Mutating a nanobody against GMP synthase, step by step

The starting design is a nanobody (VHH) that sits against GMP synthase from Bacteroidota, using both its CDR loops and a face of its framework. Nothing here is measured in a lab: the structures and the effects of the mutations are all computer predictions.

The target sequence, which may be one domain of the enzyme: MSEKKHFRVAVLDMNKGHENQGIRSISEILKEFEEVYGVELQVATFEVRLNGELPDLSFDAYISSGGPGSPFDGLGMDWEQQFFQFIDKLVTYNKNNNNKKHLFLICHSFQLACRKFEVAKVIPRYSNAFGVFPVYLSEGGKLISLFMGLENPFYALDSRDWQVIDPDANRLDELGAIILAYEKERAKVAFDRCIMAIQFSPEIVGTQFHPEADPIGLQNYFGHLETKDIIVATHSKEKYENVIDSLAKPDRILITQKTILPNFLKAALNL

The starting nanobody: EVQLVESGGGLVQAGGSLRLSCVASGISLSDSVNAWYRQPPGNERDWVATIYRPFTGYADSVKGRFTVSRDNAKNTLYLQMNSLEPEDTATYYCWDEKNKIWGQGTLVTVSS

The two are predicted to dock like this:
């Protein structure tokens, strides 16, 4: 007879059926979490964008991945409407039940949540972002357990053509939502800092950056000739080299990968 | 009466240019995220371009060829389309994020 606690975790895959490093990285974090906390995790993956698959509310925790393309690609499509309805069901469930259900939203999913909750503007960047960047905690971010164990700033992988800016203070107040983190402040630019993390409710949190990013796995992935050529062509040789150098530094994304999603799971599973 | 009305579509030869307009009534486009989408025959709507204050962004397939702009005084969103290709053939729609409304569309046909 096992004495281990047993939990169910849903992974919402926003990658349209393509193999990707984000889903692999999430799976590795979940497996390590089992070992560290001595629990059993039953993990189910749902192909949200590819097949319109959404979990029911029987799971203990929900993690929604990043994905390709524009955060507006799903506008008017069934899969996006169903994804927003799932979030509504989860919010309603949490209002009516003591056994809360927790949701983490990564990158593409974070941008979708920002559109759904109407807490900020989701707009294109002037130039794409690709690299390992410092992330700065807000006063609210310093107070929550999600970031416990990280310095301020901490570092995360960020790859995007879109940004979340211009928060709606009234809408944030209506929801009880809290901005948790920002990008580095830029003195030369006459616009708001990009929002890098939001707590939409005590149970629902999202990040613009990739907290799941695995430095060793990404070094191998970016080192493949075809992948390197694509990155150099899309961004630059300089940006590619800076990312590779940053992945080798132990105080960059490795500590983030060991901290944020495990802290989320610890809170979500009451451990 | 709140609406977005696109115009400027038509038949054009490959390599040619068109300028689309989207006039808003009953709402203001200023302080909103505005976008152009297109729906090729028999396909889903695809994002084309977005504008918000000084920020603009474009789908990879149109970058360098298309330019989105907005005239707040005329309450009009524009899409300048240059170096048109047959693959640009679609019904083009404007979108206003603040009020969550679509225009009715304007057809662009690019012949080879």
């Amino acid at each position: 007879m096992s004495e281990k606690k047993h939990f169910r975790v849903a992974v919402l895959d926003m990658n349209k059926g393509h193999e990707n490093q984000g889903i692999r990285s999430i799976s590795e974090i979940l497996k390590e979490f089992e070992e560290v906390y001595g629990v059993e995790l039953q993990v189910a993956t749902f192909e949200v964008r590819l097949n319109g698959e959404l979990p029911d509310l029987s799971f203990d925790a929900y993690i929604s991945s990043g994905g390709p393309g524009s955060p507006f690609d799903g506008l008017g499509m069934d899969w996006e409407q169903q994804f927003f309805q799932f979030i509504d069901k989860l919010v309603t469930y949490n209002k009516n039940n003591n056994n809360k259900k927790h949701l983490f939203l990564i990158c593409h999913s974070f941008q979708l949540a920002c559109r759904k909750f109407e807490v900020a503007k989701v707009i294109p960047r002037y130039s794409n972002a690709f690299g390992v960047f410092p992330v700065y905690l807000s006063e609210g971010g310093k107070l929550i357990s999600l970031f416990m164990g990280l310095e301020n700033p901490f570092y995360a992988l960020d790859s995007r053509d879109w940004q979340v800016i211009d928060p709606d203070a009234n809408r944030l107040d209506e929801l009880g939502a809290i901005i948790l983190a920002y990008e580095k402040e830029r003195a030369k630019v006459a616009f708001d800092r990009c929002i890098m993390a939001i707590q939409f409710s005590p149970e629902i949190v999202g990040t613009q950056f990739h907290p799941e990013a695995d430095p060793i796995g990404l070094q191998n992935y970016f080192g493949h000739l075809e992948t390197k050529d694509i990155i150099v062509a899309t961004h630059s040789k300089e940006k590619y080299e800076n990312v590779i150098d940053s992945l080798a530094k132990p105080d960059r994304i490795l500590i983030t990968q060991k901290t944020i999603l495990p802290n989320f799971l610890k809170a979500a599973l009451n451990l | 009466e709140v609406q977005l009305v696109e115009s400027g579509g038509g038949l054009v030869q490959a390599g040619g240019s068109l300028r689309l307009s989207c006039v808003a009534s009953g709402i203001s486009l200023s302080d909103s995220v505005n976008a152009w989408y297109r729906q090729p025959p028999g396909n889903e709507r695809d994002w084309v371009a977005t504008i918000y204050r000084p920020f603009t962004g474009y789908a990879d397939s149109v970058k360098g060829r298309f330019t989105v702009s907005r005239d707040n005084a005329k309450n009009t969103l524009y899409l300048q389309m240059n170096s048109l290709e047959p693959e640009d053939t679609a019904t083009y729609y404007c979108w206003d994020e603040k009020n969550k409304i679509w225009g009715q569309g304007t057809l662009v046909t690019v012949s080879s």

Residues are numbered sequentially along each chain, without an antibody numbering scheme. From the binder's framework, Y37 hydrogen-bonds to the backbone of target F72 and joins W102 and CDR3 residue W95 around target L75, while W47 lies against target S70 and W162. In CDR2, T50, Y52 and F55 cover a largely nonpolar surface that includes target I123, P124 and Y126, and both Y52 and R53 reach target D166. V33 in CDR1 rests on target K121, and K100 in CDR3 forms a salt bridge with target E118.

Each step mutates the best design so far, called the reference, and is compared with it.

Step 1 makes N34L/G57E. N34 in CDR1 has no lasting contact with the target, and G57 in CDR2 only grazes target P124. The variant comes out ahead in the prediction and becomes the reference. L34 also stays clear of the target, but E57 lies against target P124 and W162, despite the nearby negative charge of target D161. Elsewhere, binder D31 gains a salt bridge with target K121, binder V33 and W47 reach target F72, and binder K100 loses its salt bridge. The glutamate may fill space that glycine leaves empty, or the leucine may help from within the fold; this step cannot separate them.

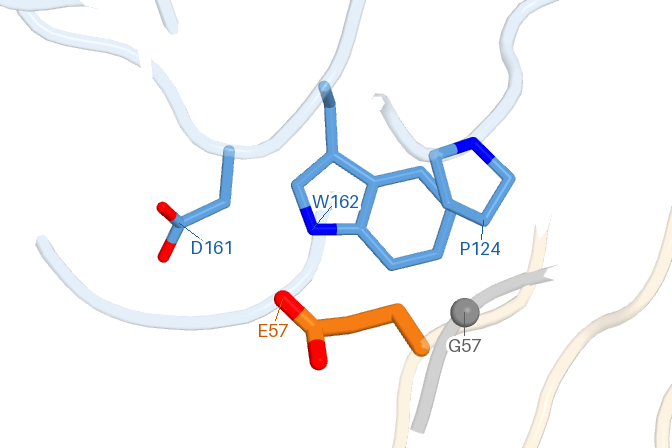
G57E beside target P124, D161 and W162, with the old side chain in gray, the new one in orange and target residues in blue. Only one of the repeated predictions is pictured each time, with dashes for its possible hydrogen bonds; only those that persist from model to model count as bonds in the text.

Step 2 tries F55L/E97D. F55 lies along the target stretch from I123 to Y126, while E97 in CDR3 touches target F72 and forms a salt bridge with target R115. Predicted binding is much weaker, and the reference stays. The variant cannot be placed reliably on the target, so there are no new contacts to read. Both side chains shrink, and the cost could lie in lost surface at 55, lost reach at 97, or both.

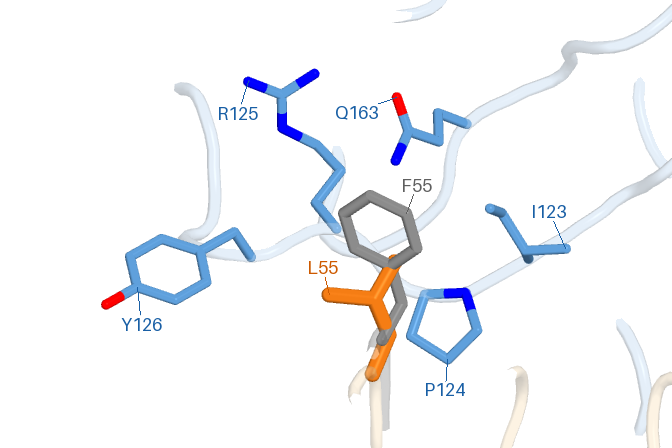
F55L with target I123, P124, R125, Y126 and Q163.

Step 3 pairs F55Y/E57G, adding a hydroxyl to the ring that covers target I123 to Y126 and removing the side chain that touches target P124 and W162. The modelled interaction is about unchanged, and neither mutation is kept. Y55 hydrogen-bonds to the backbone and side chain of target D192 and contacts target I123, Y126, I165 and F191, while G57 only brushes target P124. Binder R53 regains a salt bridge to target D166 as binder D31 loses its own. Gains and losses may cancel, and in this combination the glutamate at 57 is dispensable.

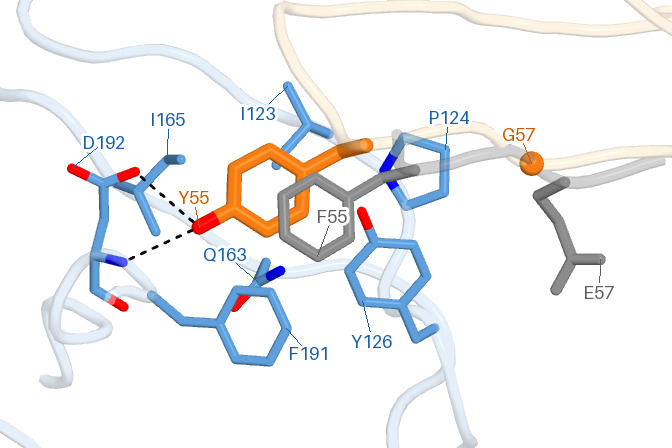
F55Y/E57G among target I123, P124, Y126, I165, F191 and D192.

Step 4 introduces T50P/F55Y. T50 rests on target P124 and W162, and F55 on target I123 to Y126. This design falls far behind in the prediction and is dropped. No dependable binding position emerges. Since tyrosine at 55 is tolerated in step 3, suspicion falls on the proline, which lacks a backbone NH and could distort the strand leading into CDR2.

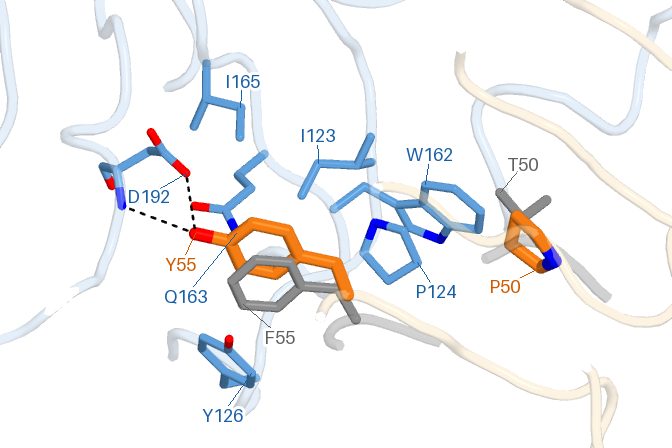
T50P/F55Y with target I123, P124, Y126, W162 and D192.

Step 5 is the single mutation R53Y, at a CDR2 arginine that makes only glancing contact with target D166 in the reference. The modelled interaction gets much weaker, so arginine stays. The variant's placement is uncertain, and so light a contact does not explain so large a loss. The positive charge may matter at a distance, or the loop may have no room for a rigid ring.

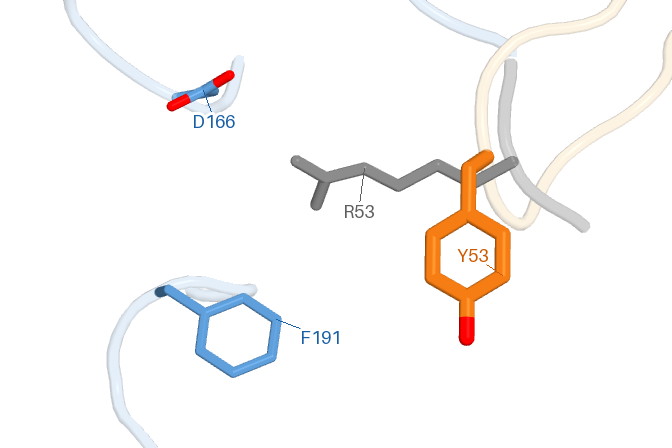
R53Y laid onto the reference pose, near target D166 and F191.

Step 6 takes F55L alone, replacing the ring that spans target I123 to Y126. Predicted binding holds about level, and the reference keeps phenylalanine. L55 still touches target I123, P124 and Y126, though no longer R125. A medium-sized nonpolar side chain seems to be enough here, which points to E97D as the likelier cause of the loss in step 2.

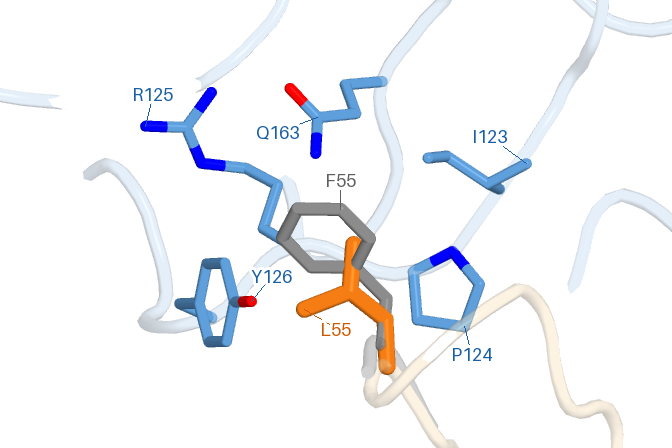
F55L against target I123, P124, R125, Y126 and Q163.

Step 7 turns to CDR3 with K100R. In the reference, the lysine only skims target R115 and E118. Predicted binding is stronger, and the new reference carries N34L/G57E/K100R. R100 lies against target E118, forms a salt bridge with it and donates a hydrogen bond to the backbone of target R115. The charge is the same, so the gain probably comes from arginine's longer reach and its broad guanidinium group, which can serve two partners at once.

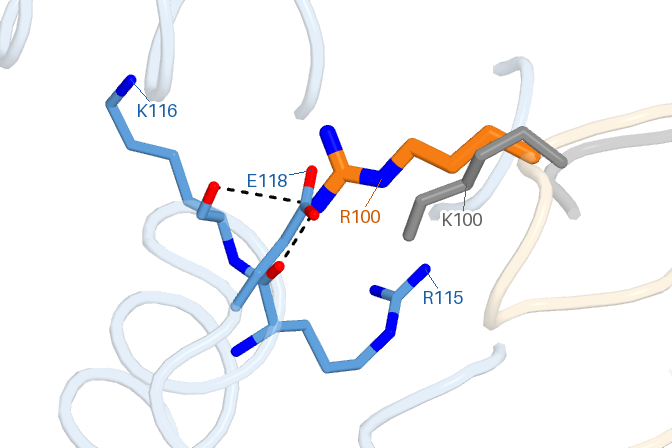
K100R next to target R115, K116 and E118.

Step 8 tests E97D alone, shortening the glutamate that touches target F72 and pairs with target R115. The variant comes out far behind in the prediction and is discarded. D97 still contacts target F72, but the salt bridge is gone. Aspartate is one methylene shorter and apparently cannot bring its charge close enough. Even a conservative substitution can be costly when a contact depends on length.

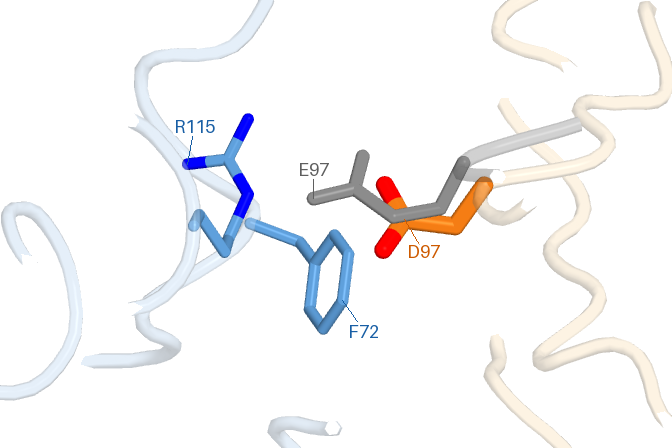
E97D with target F72 and R115.

Step 9 makes P54F, at a CDR2 proline that leans on target Y126. The prediction shows little change, and proline is retained. F54 contacts target F191 in place of Y126, so the larger side chain seems to trade one aromatic neighbour for another without a net gain.

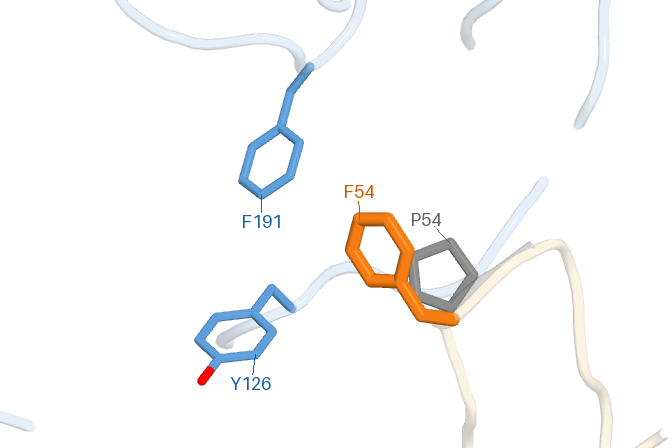
P54F near target Y126 and F191.

Step 10 combines F55V/E57K. F55 covers target I123 to Y126, and E57 sits on target P124 and W162, close to D161. Predicted binding drops sharply, leaving the reference as it is. The variant has no trustworthy position on the target. A lysine near an aspartate looks attractive on paper, but the target's R125 is in the same region and might repel it. The short, branched valine could equally be at fault.

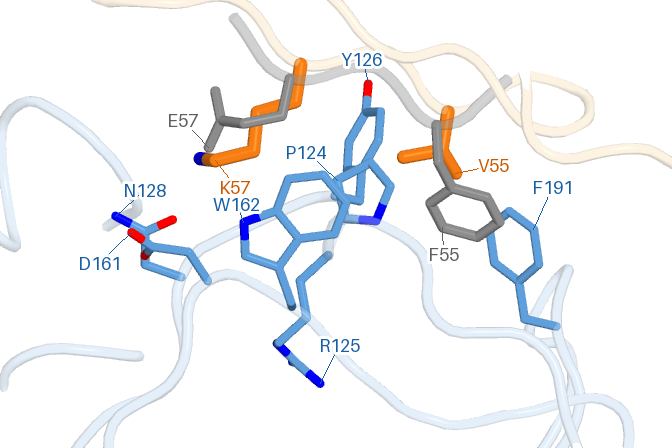
F55V/E57K with target P124, R125, Y126, D161 and W162.

Step 11 brings in D31N/P54Y. D31 in CDR1 forms a salt bridge with target K121 while lying near the like-charged target D166, and P54 touches target Y126. The modelled interaction gets weaker, and both mutations are set aside. N31 keeps only a faint contact with target K121, and Y54 finds no consistent partner. Because an aromatic ring at 54 is tolerated in step 9, the lost salt bridge is a plausible cause, though the tyrosine may contribute.

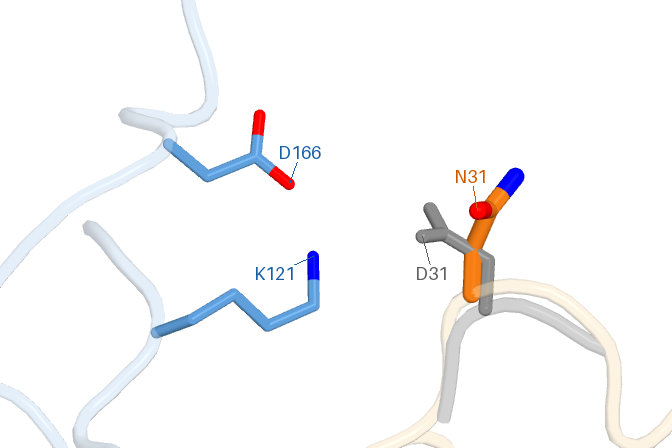
D31N beside target K121 and D166.

Step 12 removes a single hydroxyl with Y52F. The tyrosine rests against target K121 and I123 and hydrogen-bonds to target D166. The prediction puts this variant far behind, so tyrosine remains. The modelled complex is too uncertain to show new contacts. Phenylalanine cannot make the hydrogen bond, which suggests that the hydroxyl helps seat CDR2 in this reference, although it could also support the loop's own shape.

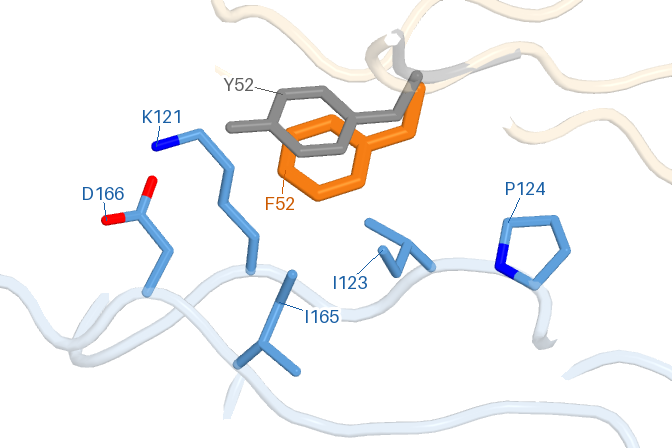
Y52F laid onto the reference pose, with target K121, I123, P124, I165 and D166.

Step 13 tries V33M/F55R. V33 touches target F72 and K121, and F55 lies along target I123 to Y126. Predicted binding is far weaker, and the pair is not carried forward. No reliable arrangement of the two proteins is found. Methionine may crowd a space suited to valine, or arginine may put an unwelcome charge on a largely nonpolar patch beside target R125.

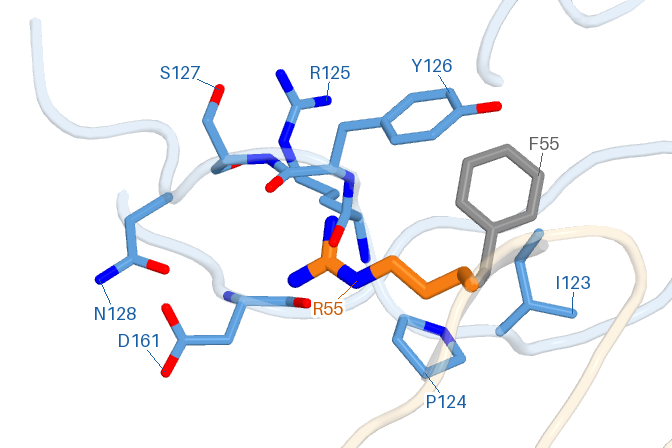
F55R laid onto the reference pose, near target I123, P124, R125, Y126 and D161.

Step 14 makes F55L/E57R, changing the ring over target I123 to Y126 and the glutamate against target P124 and W162. The modelled interaction weakens greatly, and the reference stands. The binder's position is again unresolved. Leucine at 55 makes little difference in step 6, so the arginine is the main suspect. Together with step 10, this suggests that position 57 takes a positive side chain poorly, despite the nearby target D161.

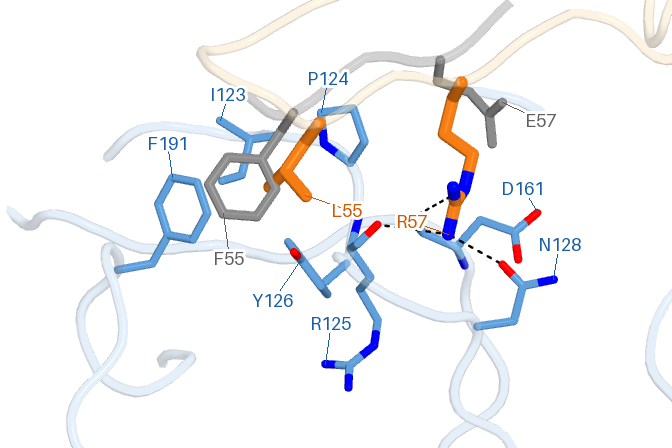
F55L/E57R with target I123, P124, R125, Y126, D161 and F191.

Step 15 changes two neighbours with F55L/T56A. F55 spans target I123 to Y126, while T56 just brushes target P124. The variant comes out ahead in the prediction and becomes the reference. L55 contacts target P124, R125, Y126 and F191, and A56 still hardly meets the target. Binder Y52 and R53 now also lie against target F191, and Y52 gives up its hydrogen bond to target D166, so that bond is not needed in every setting. F55L alone is neutral on an earlier reference, which hints that alanine, perhaps together with leucine, lets CDR2 settle toward target F191.

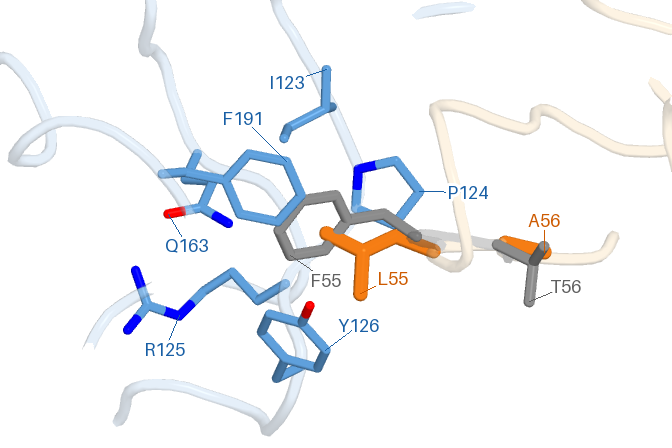
F55L/T56A with target I123, P124, R125, Y126, Q163 and F191.

The best design overall carries N34L/F55L/T56A/G57E/K100R. Its predicted binding is much stronger than that of the starting design, and its interface is modelled with confidence.

Its sequence: EVQLVESGGGLVQAGGSLRLSCVASGISLSDSVLAWYRQPPGNERDWVATIYRPLAEYADSVKGRFTVSRDNAKNTLYLQMNSLEPEDTATYYCWDEKNRIWGQGTLVTVSS

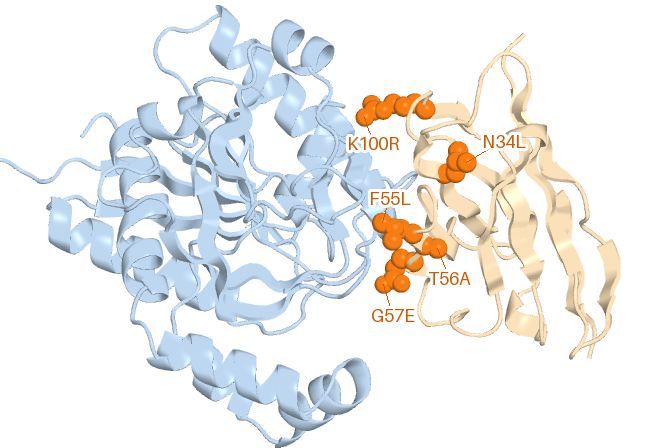
The whole final complex, with the target in pale blue, the binder in pale orange and the side chains that differ from the start as orange spheres.

Against this target, the predictions favor a nonpolar contact surface supported by well-placed charges. Binder Y37, W47, W95 and W102 cover target F72, L75 and W162, though no step tests them. The clearest preferences are in CDR3: glutamate at 97, long enough to reach target R115, and arginine at 100, to engage target E118 and the backbone of target R115. In CDR2, the predictions favor keeping tyrosine at 52 and arginine at 53, with leucine or an aromatic residue at 55 against target Y126 and its surroundings. Leucine at 55 with alanine at 56 does best. Aspartate at 31, facing target K121, and the pairing of leucine at 34 with glutamate at 57 are also favored, on the evidence of combined mutations.

The changes to avoid are a shorter acid at 97, loss of the hydroxyl at 52 and tyrosine in place of arginine at 53. With less certainty, because each is tried only alongside another mutation, the predictions also disfavor proline at 50, methionine at 33, valine or arginine at 55, and a positive charge at 57.